The starting design is a largely helical minibinder of 91 residues, and modelling finds no settled way for it to sit on its target, a type II toxin-antitoxin PemK/MazF family toxin from Pedobacter. All structures and outcomes here are computed, and none has been checked by experiment.

Target sequence: MPAYKRGDVLLVYFPFSDDPNQSKLRPAVLLEDSIDDHIVVKCTKTDVSKYGPCIKVNKGSSEYEDMGLWEPTYISITETAELKKHDIHSYLGECPESLIDKIDELCEKHKKGN

Starting design: DRERYRRRLREARRLAQELYDRYRAEGMSAAEAYLAAFDELVRQPAFDAEELMAAFAAAIAWADDDDEPNPPEFERELRRFLERYRRLRRR

Each mutant is made from the baseline, the best design so far, and compared with it. Mutations always refer to the binder.

## Mutant 1: E3R

What happens to binding when the binder carries E3R?

Result: Predicted binding stays about level, and the baseline stands. The mutation reverses a charge in helix 1, but neither version docks reliably, so there are no contacts to interpret.

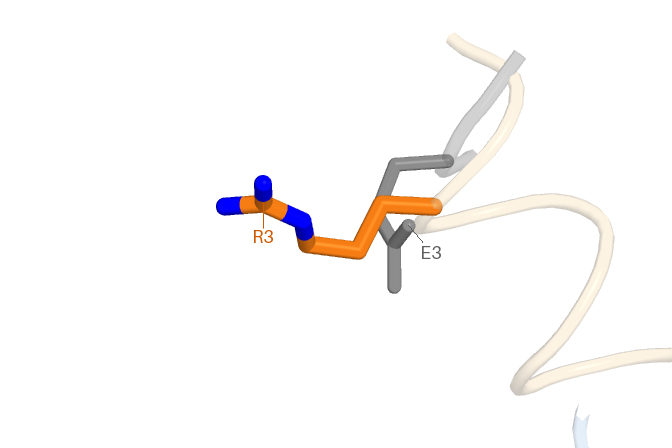
E3R has no target residue near enough to draw; close-ups show the old side chain in gray, the new in orange and target residues in blue. Dashes in these pictures mark polar contacts in a single prediction; only those that persist from model to model count as bonds in the text.

## Mutant 2: L78F

Does L78F gain or lose affinity for the target?

Result: Neither; predicted affinity is about the same. An aromatic ring replaces leucine in helix 4, yet the binder's placement remains uncertain. The mutation is not kept.

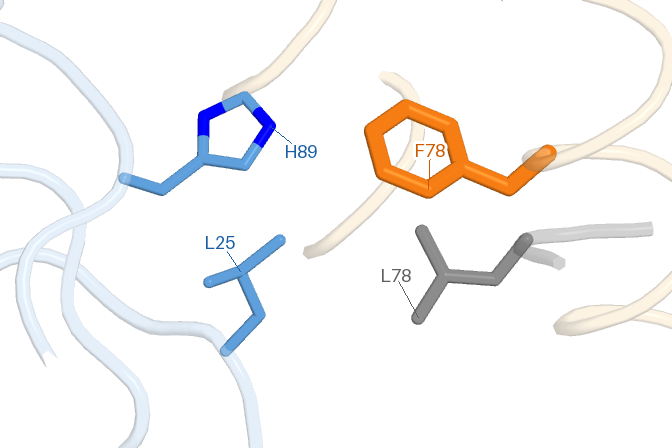
L78F with target L25 and H89.

## Mutant 3: P69S

How does P69S compare with the baseline in affinity?

Result: The two are predicted to match closely. Serine should loosen this loop, but it finds no lasting partner on the target. The starting design remains the baseline.

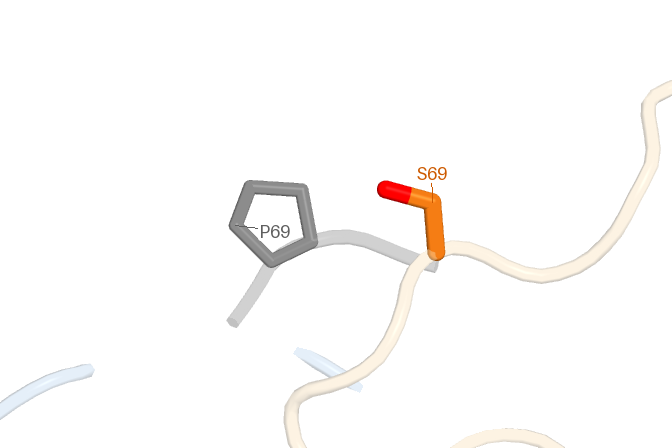
P69S, with the old binder laid onto the new pose and no target residue near enough to draw.

## Mutant 4: A55V

What does A55V do to binding?

Result: Binding probably improves. The binder previously had no dependable position; now V55, in helix 3, rests against target W70. The extra nonpolar surface against the tryptophan ring may help it settle. A55V is carried forward.

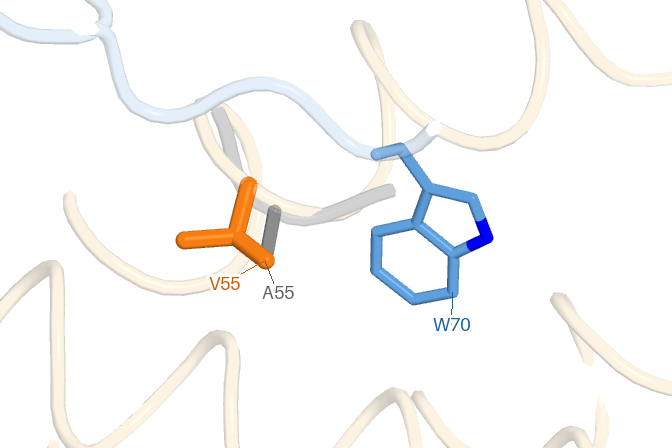
A55V with target W70.

## Mutant 5: A58L

Is affinity gained or lost with A58L?

Result: The predicted gain is large. In helix 3, A58 contacts target L11 and L92. Leucine keeps these and also reaches target P27, L69 and W70, apparently filling a hydrophobic hollow that alanine leaves partly empty.

Helix 1 adjusts too. Binder L9 meets target L92, and binder Q17 hydrogen-bonds to the backbone of target W70, while some polar links go, including the salt bridge from binder R6 to target D66. A58L joins the baseline.

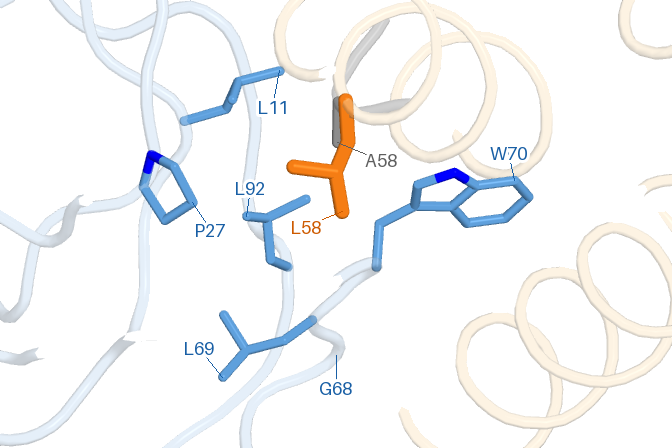
A58L with target L11, P27, G68, L69, W70 and L92.

## Mutant 6: D66P

How does D66P measure up against the baseline?

Result: It is predicted to fall far short and is dropped. Binder D66, in a loop, forms a salt bridge with target R26 and hydrogen bonds with target T44 and T46. Proline keeps the backbone bond to target R26 and the contact with target K45, but has no carboxylate for the other links. Binder D64 also loses its backbone bond to target K45. This basic, polar patch seems to need the acid, though proline's rigidity may add to the cost.

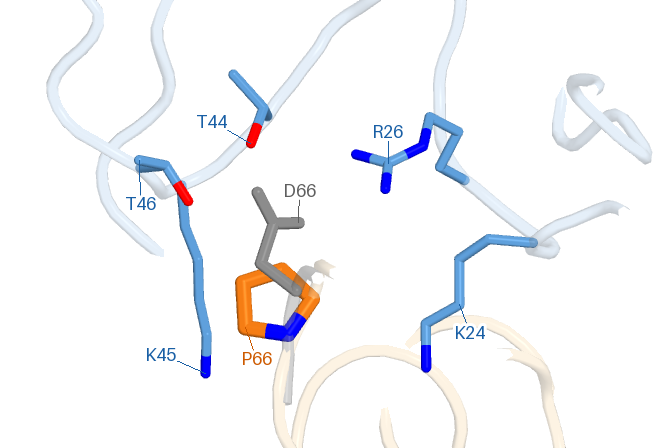
D66P with target K24, R26, T44, K45 and T46.

## Mutant 7: A57G

What happens to binding with A57G?

Result: Binding probably deteriorates, so alanine stays. A57, in helix 3, only grazes target L11, L25 and H89, and glycine still brushes both leucines. Farther away, binder R13 and Q17 lose their hydrogen bonds to the backbone of target L69 and W70. With so little direct contact at stake, a likely cause is that glycine destabilizes the helix next to binder L58.

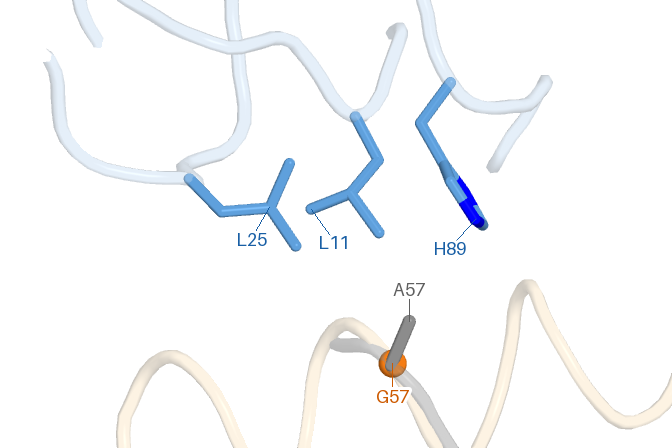
A57G with target L11, L25 and H89.

## Mutant 8: V55W

Does V55W raise or lower affinity?

Result: Predicted affinity drops sharply, and valine is retained. Both side chains touch target W70, but with tryptophan, binder R6 and L9 lose their packing against target Y91, and L9 also leaves target L92. The bulky ring may push helix 1 out of place. Since valine also beats alanine, this position appears to suit a modest hydrophobic group.

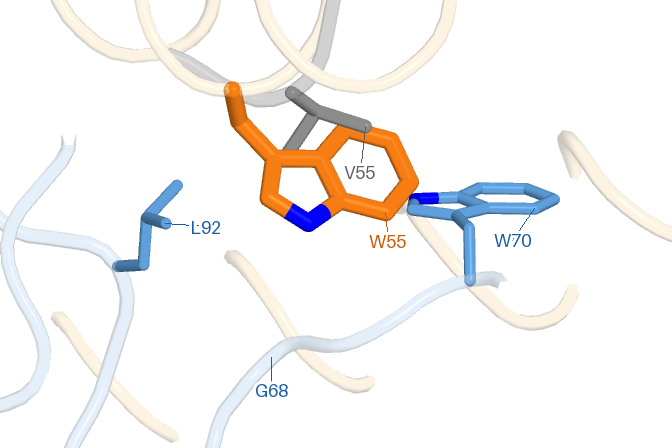
V55W with target G68, W70 and L92.

## Mutant 9: R6K

Where does R6K stand relative to the baseline?

Result: It is about equal in predicted affinity and is not adopted. Like arginine, lysine in this helix 1 position lies against target Y91 and forms a salt bridge with target E94, which probably explains the tie. Its charge also comes close to target K5, and binder R2 loses its contacts with target Y91 and E94, with little net effect.

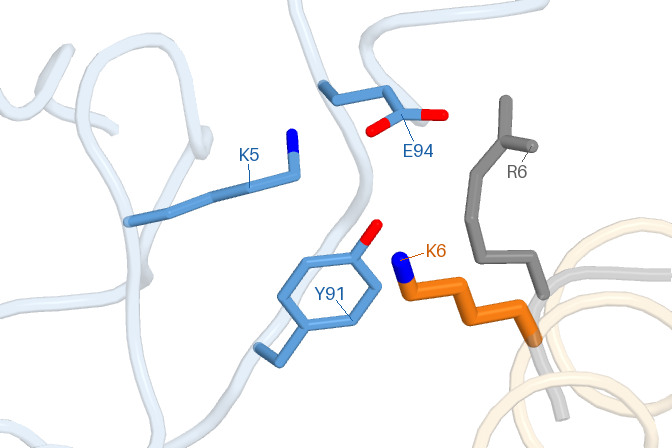
R6K with target K5, Y91 and E94.

## Mutant 10: W62S

How does binding respond to W62S?

Result: Binding probably improves. W62, in helix 3, spreads across target P27, T44, K45, E71 and T73. Serine gives up much of this, keeps the backbone hydrogen bond to target K45 and touches target W70.

The following loop rearranges. Binder D66 trades its hydrogen bond to target T46 for one to the backbone of target K45, and binder N70 pairs backbone to backbone with target S23, while binder D65 releases target K24. A small polar residue may let the loop seat better against this largely polar surface. W62S enters the baseline.

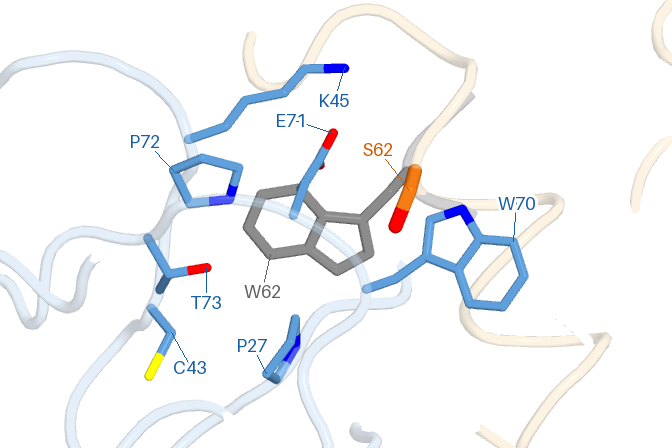
W62S with target P27, C43, K45, W70, E71, P72 and T73.

## Mutant 11: L9V+D65Y

Does L9V+D65Y gain or lose affinity?

Result: It suffers a large predicted loss and is discarded. In the baseline, L9 in helix 1 nestles against target Y91 and L92, while loop residue D65 just skims target K24. The mutant no longer docks reliably. Valine may be too short, or tyrosine may disturb the loop, but the two effects cannot be separated.

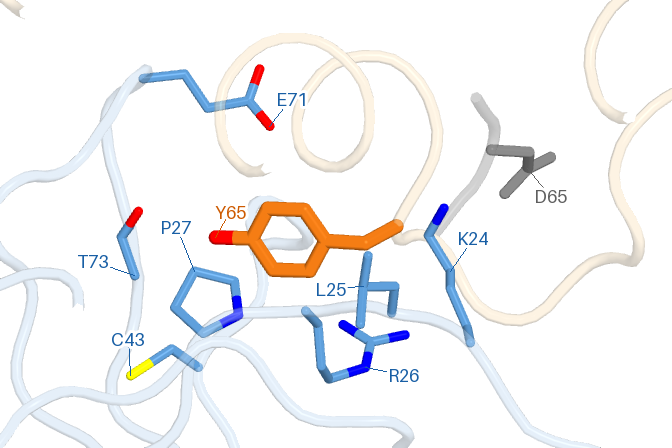
D65Y, with the mutant laid onto the earlier design's pose, near target K24, L25, R26, P27, C43, E71 and T73.

## Mutant 12: A57G+A63M

How does A57G+A63M compare with the baseline?

Result: It falls short in predicted affinity, and neither mutation is kept. In helix 3, G57 loses alanine's faint touch on target H89, and M63 finds no stable partner where alanine grazed target K45. Binder A61 and N70 lose their backbone bonds to target K24 and S23. A57G was unfavorable alone and could account for the decline, so the effect of A63M is unclear.

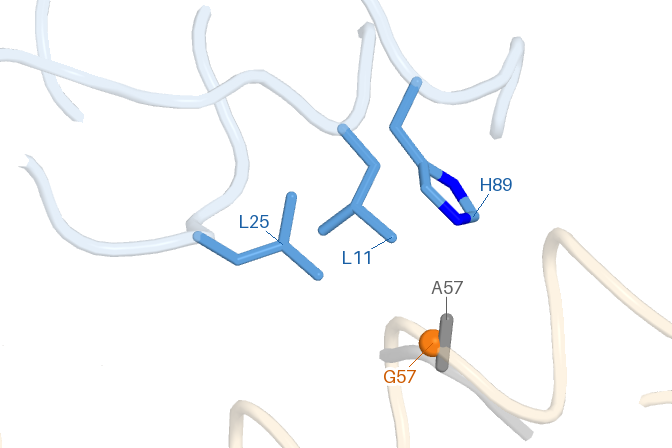
A57G with target L11, L25 and H89.

## Mutant 13: R6Q+R90G

What happens to binding when the binder carries R6Q+R90G?

Result: Binding probably improves, and both mutations are carried forward. In helix 1, Q6 replaces arginine's salt bridge to target E94 with hydrogen bonds to target Y91 and E94, and still lies against the tyrosine. Binder Y5 and E50 gain contacts with target P2 and M1, respectively.

Position 90, in helix 4, has no lasting target contact before or after. Glutamine's neutral amide is a plausible source of the gain, but neither mutation is tested alone.

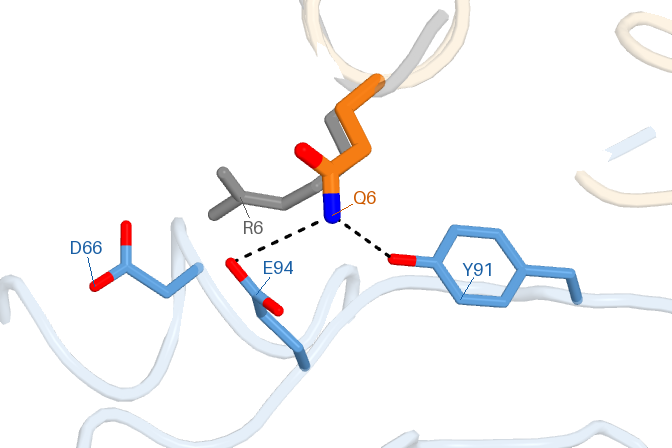
R6Q with target D66, Y91 and E94.

## Mutant 14: R2L+E68I

Is affinity gained or lost with R2L+E68I?

Result: It is predicted to be lost, so the baseline stands. R2, in helix 1, forms salt bridges with target D8 and E94 and a hydrogen bond to the backbone of target A3. Leucine can make none of these and only contacts target P2. In the loop, E68 lightly touches target F16 and K24, whereas isoleucine has no steady partner. Losing the arginine's polar links is the likelier cause, though the pairing leaves this unproven.

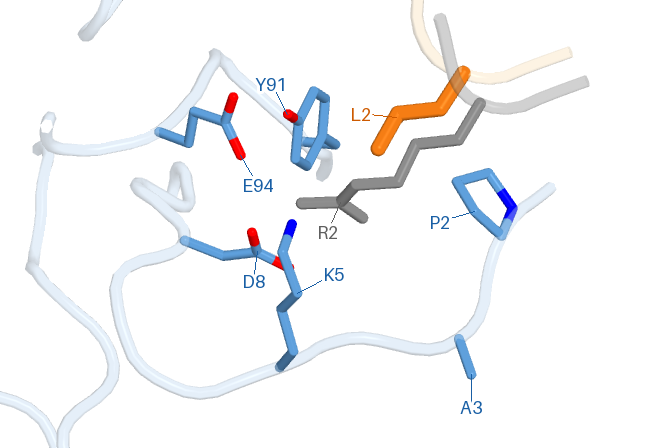
R2L with target P2, A3, K5, D8, Y91 and E94.

## Mutant 15: A61V

How does A61V fare against the baseline?

Result: Its predicted affinity is lower, and alanine stays. Both residues contact target L25 from helix 3, but valine lacks alanine's backbone hydrogen bond to target K24. Binder L58 also loses touch with target L11 and P27. The branched side chain may prop the helix away from the hydrophobic hollow, and new loop bonds to target K24 do not appear to compensate.

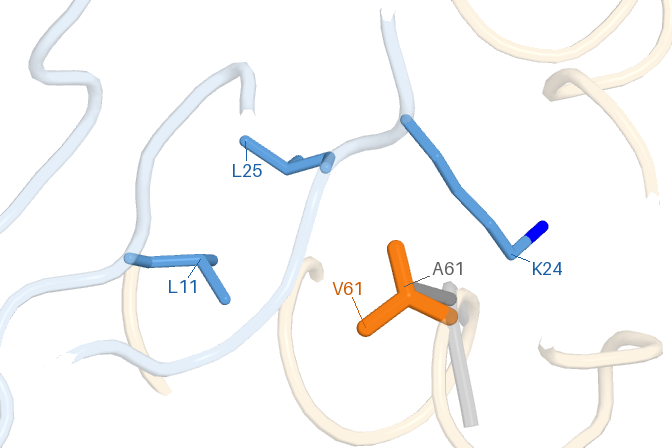
A61V with target L11, K24 and L25.

## Mutant 16: D1S

What does D1S do to binding?

Result: Binding probably stays level, and the baseline is unchanged. Neither residue at the binder's N-terminus engages the target consistently. Binder E50 and S62 lose contact with target M1 and W70, respectively, at no evident cost.

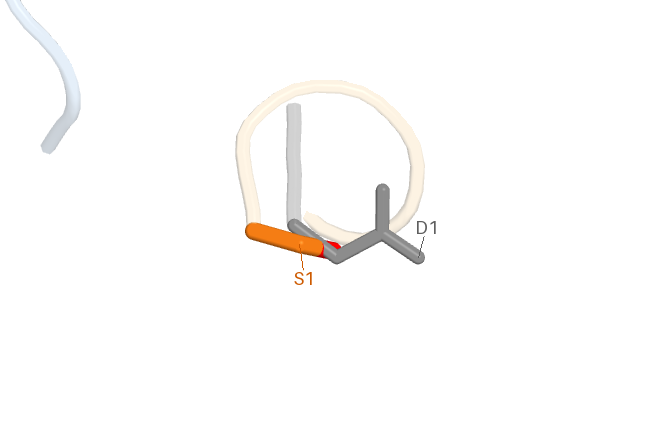
D1S, with no target residue near enough to draw.

## Mutant 17: A57S

Does A57S gain or lose affinity?

Result: Neither; predicted affinity is essentially unchanged, and alanine is retained. Serine makes the same glancing contacts from helix 3 with target L11, L25 and H89. Given the result with glycine, the position seems to benefit from a small side chain, which can be mildly polar.

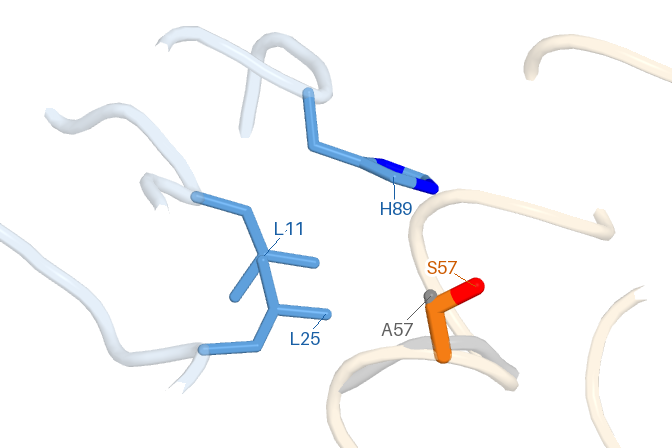
A57S with target L11, L25 and H89.

## Mutant 18: A16F

How does A16F compare with the baseline in affinity?

Result: It is predicted to fall short and is set aside. Alanine in helix 1 already touches target W70, and phenylalanine adds no new partner. Nearby, binder Q17 loses its hydrogen bond to target Y64, and binder D21 its salt bridge to target K59. The ring probably crowds this end of the helix.

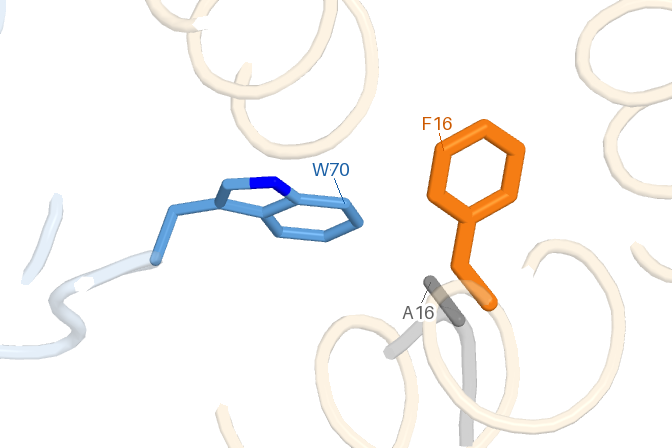
A16F with target W70.

## Mutant 19: L9P

What happens to binding with L9P?

Result: Binding probably deteriorates severely, so leucine stays. L9 sits against target Y91 and L92, which proline scarcely reaches. Binder R2 loses its salt bridge to target E94, and binder Y5 its contact with target Y91. Proline likely both removes hydrophobic packing and distorts helix 1, since it lacks the backbone NH that a helix uses for hydrogen bonding.

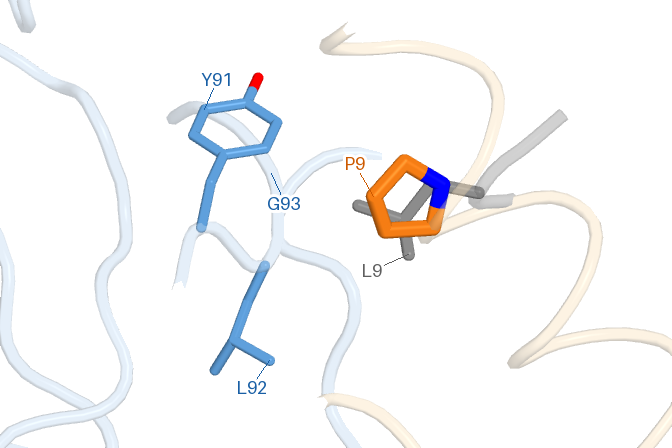
L9P with target Y91, L92 and G93.

## The final design

The best design is mutant 13, which carries R6Q+A55V+A58L+W62S+R90G. It is predicted to bind far better than the start and has a confidently modelled interface.

Final sequence: DRERYQRRLREARRLAQELYDRYRAEGMSAAEAYLAAFDELVRQPAFDAEELMAVFALAIASADDDDEPNPPEFERELRRFLERYRRLRGR

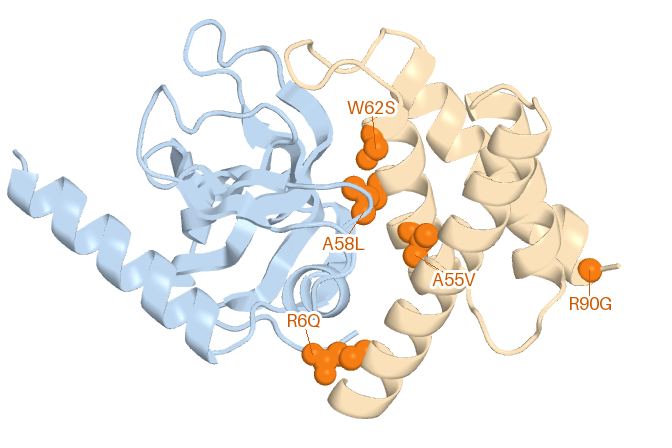
The whole final complex, with the target pale blue, the binder pale orange and side chains that differ from the start as orange spheres.

## What this target wants

The predictions favor a hydrophobic center, with leucine at binder position 58 reaching target L11, P27, L69, W70 and L92. Around it they favor compact residues: valine at 55, alanine or serine at 57, alanine at 16 and 61, and serine over tryptophan at 62. V55 seems to help establish the pose, although it is not among the final design's contacts.

Along helix 1, the favored design places L9 against target Y91 and L92, and Q17 and Y20 against target W70. Polar groups line the edge: binder R2 pairs with target D8 and E94, Q6 bonds to target Y91 and E94, and R10, R13 and D21 form salt bridges with target D66, E65 and K59, respectively. In the loop, the predictions favor an acid at binder position 66, facing target R26 and T44, supported by backbone hydrogen bonds to target S23, R26 and K45.

They disfavor large aromatic rings at binder positions 16 and 55, valine at 61, glycine at 57, and proline at 9 or 66. Stripping the charge from binder R2 also looks risky, though that evidence comes from a double mutant.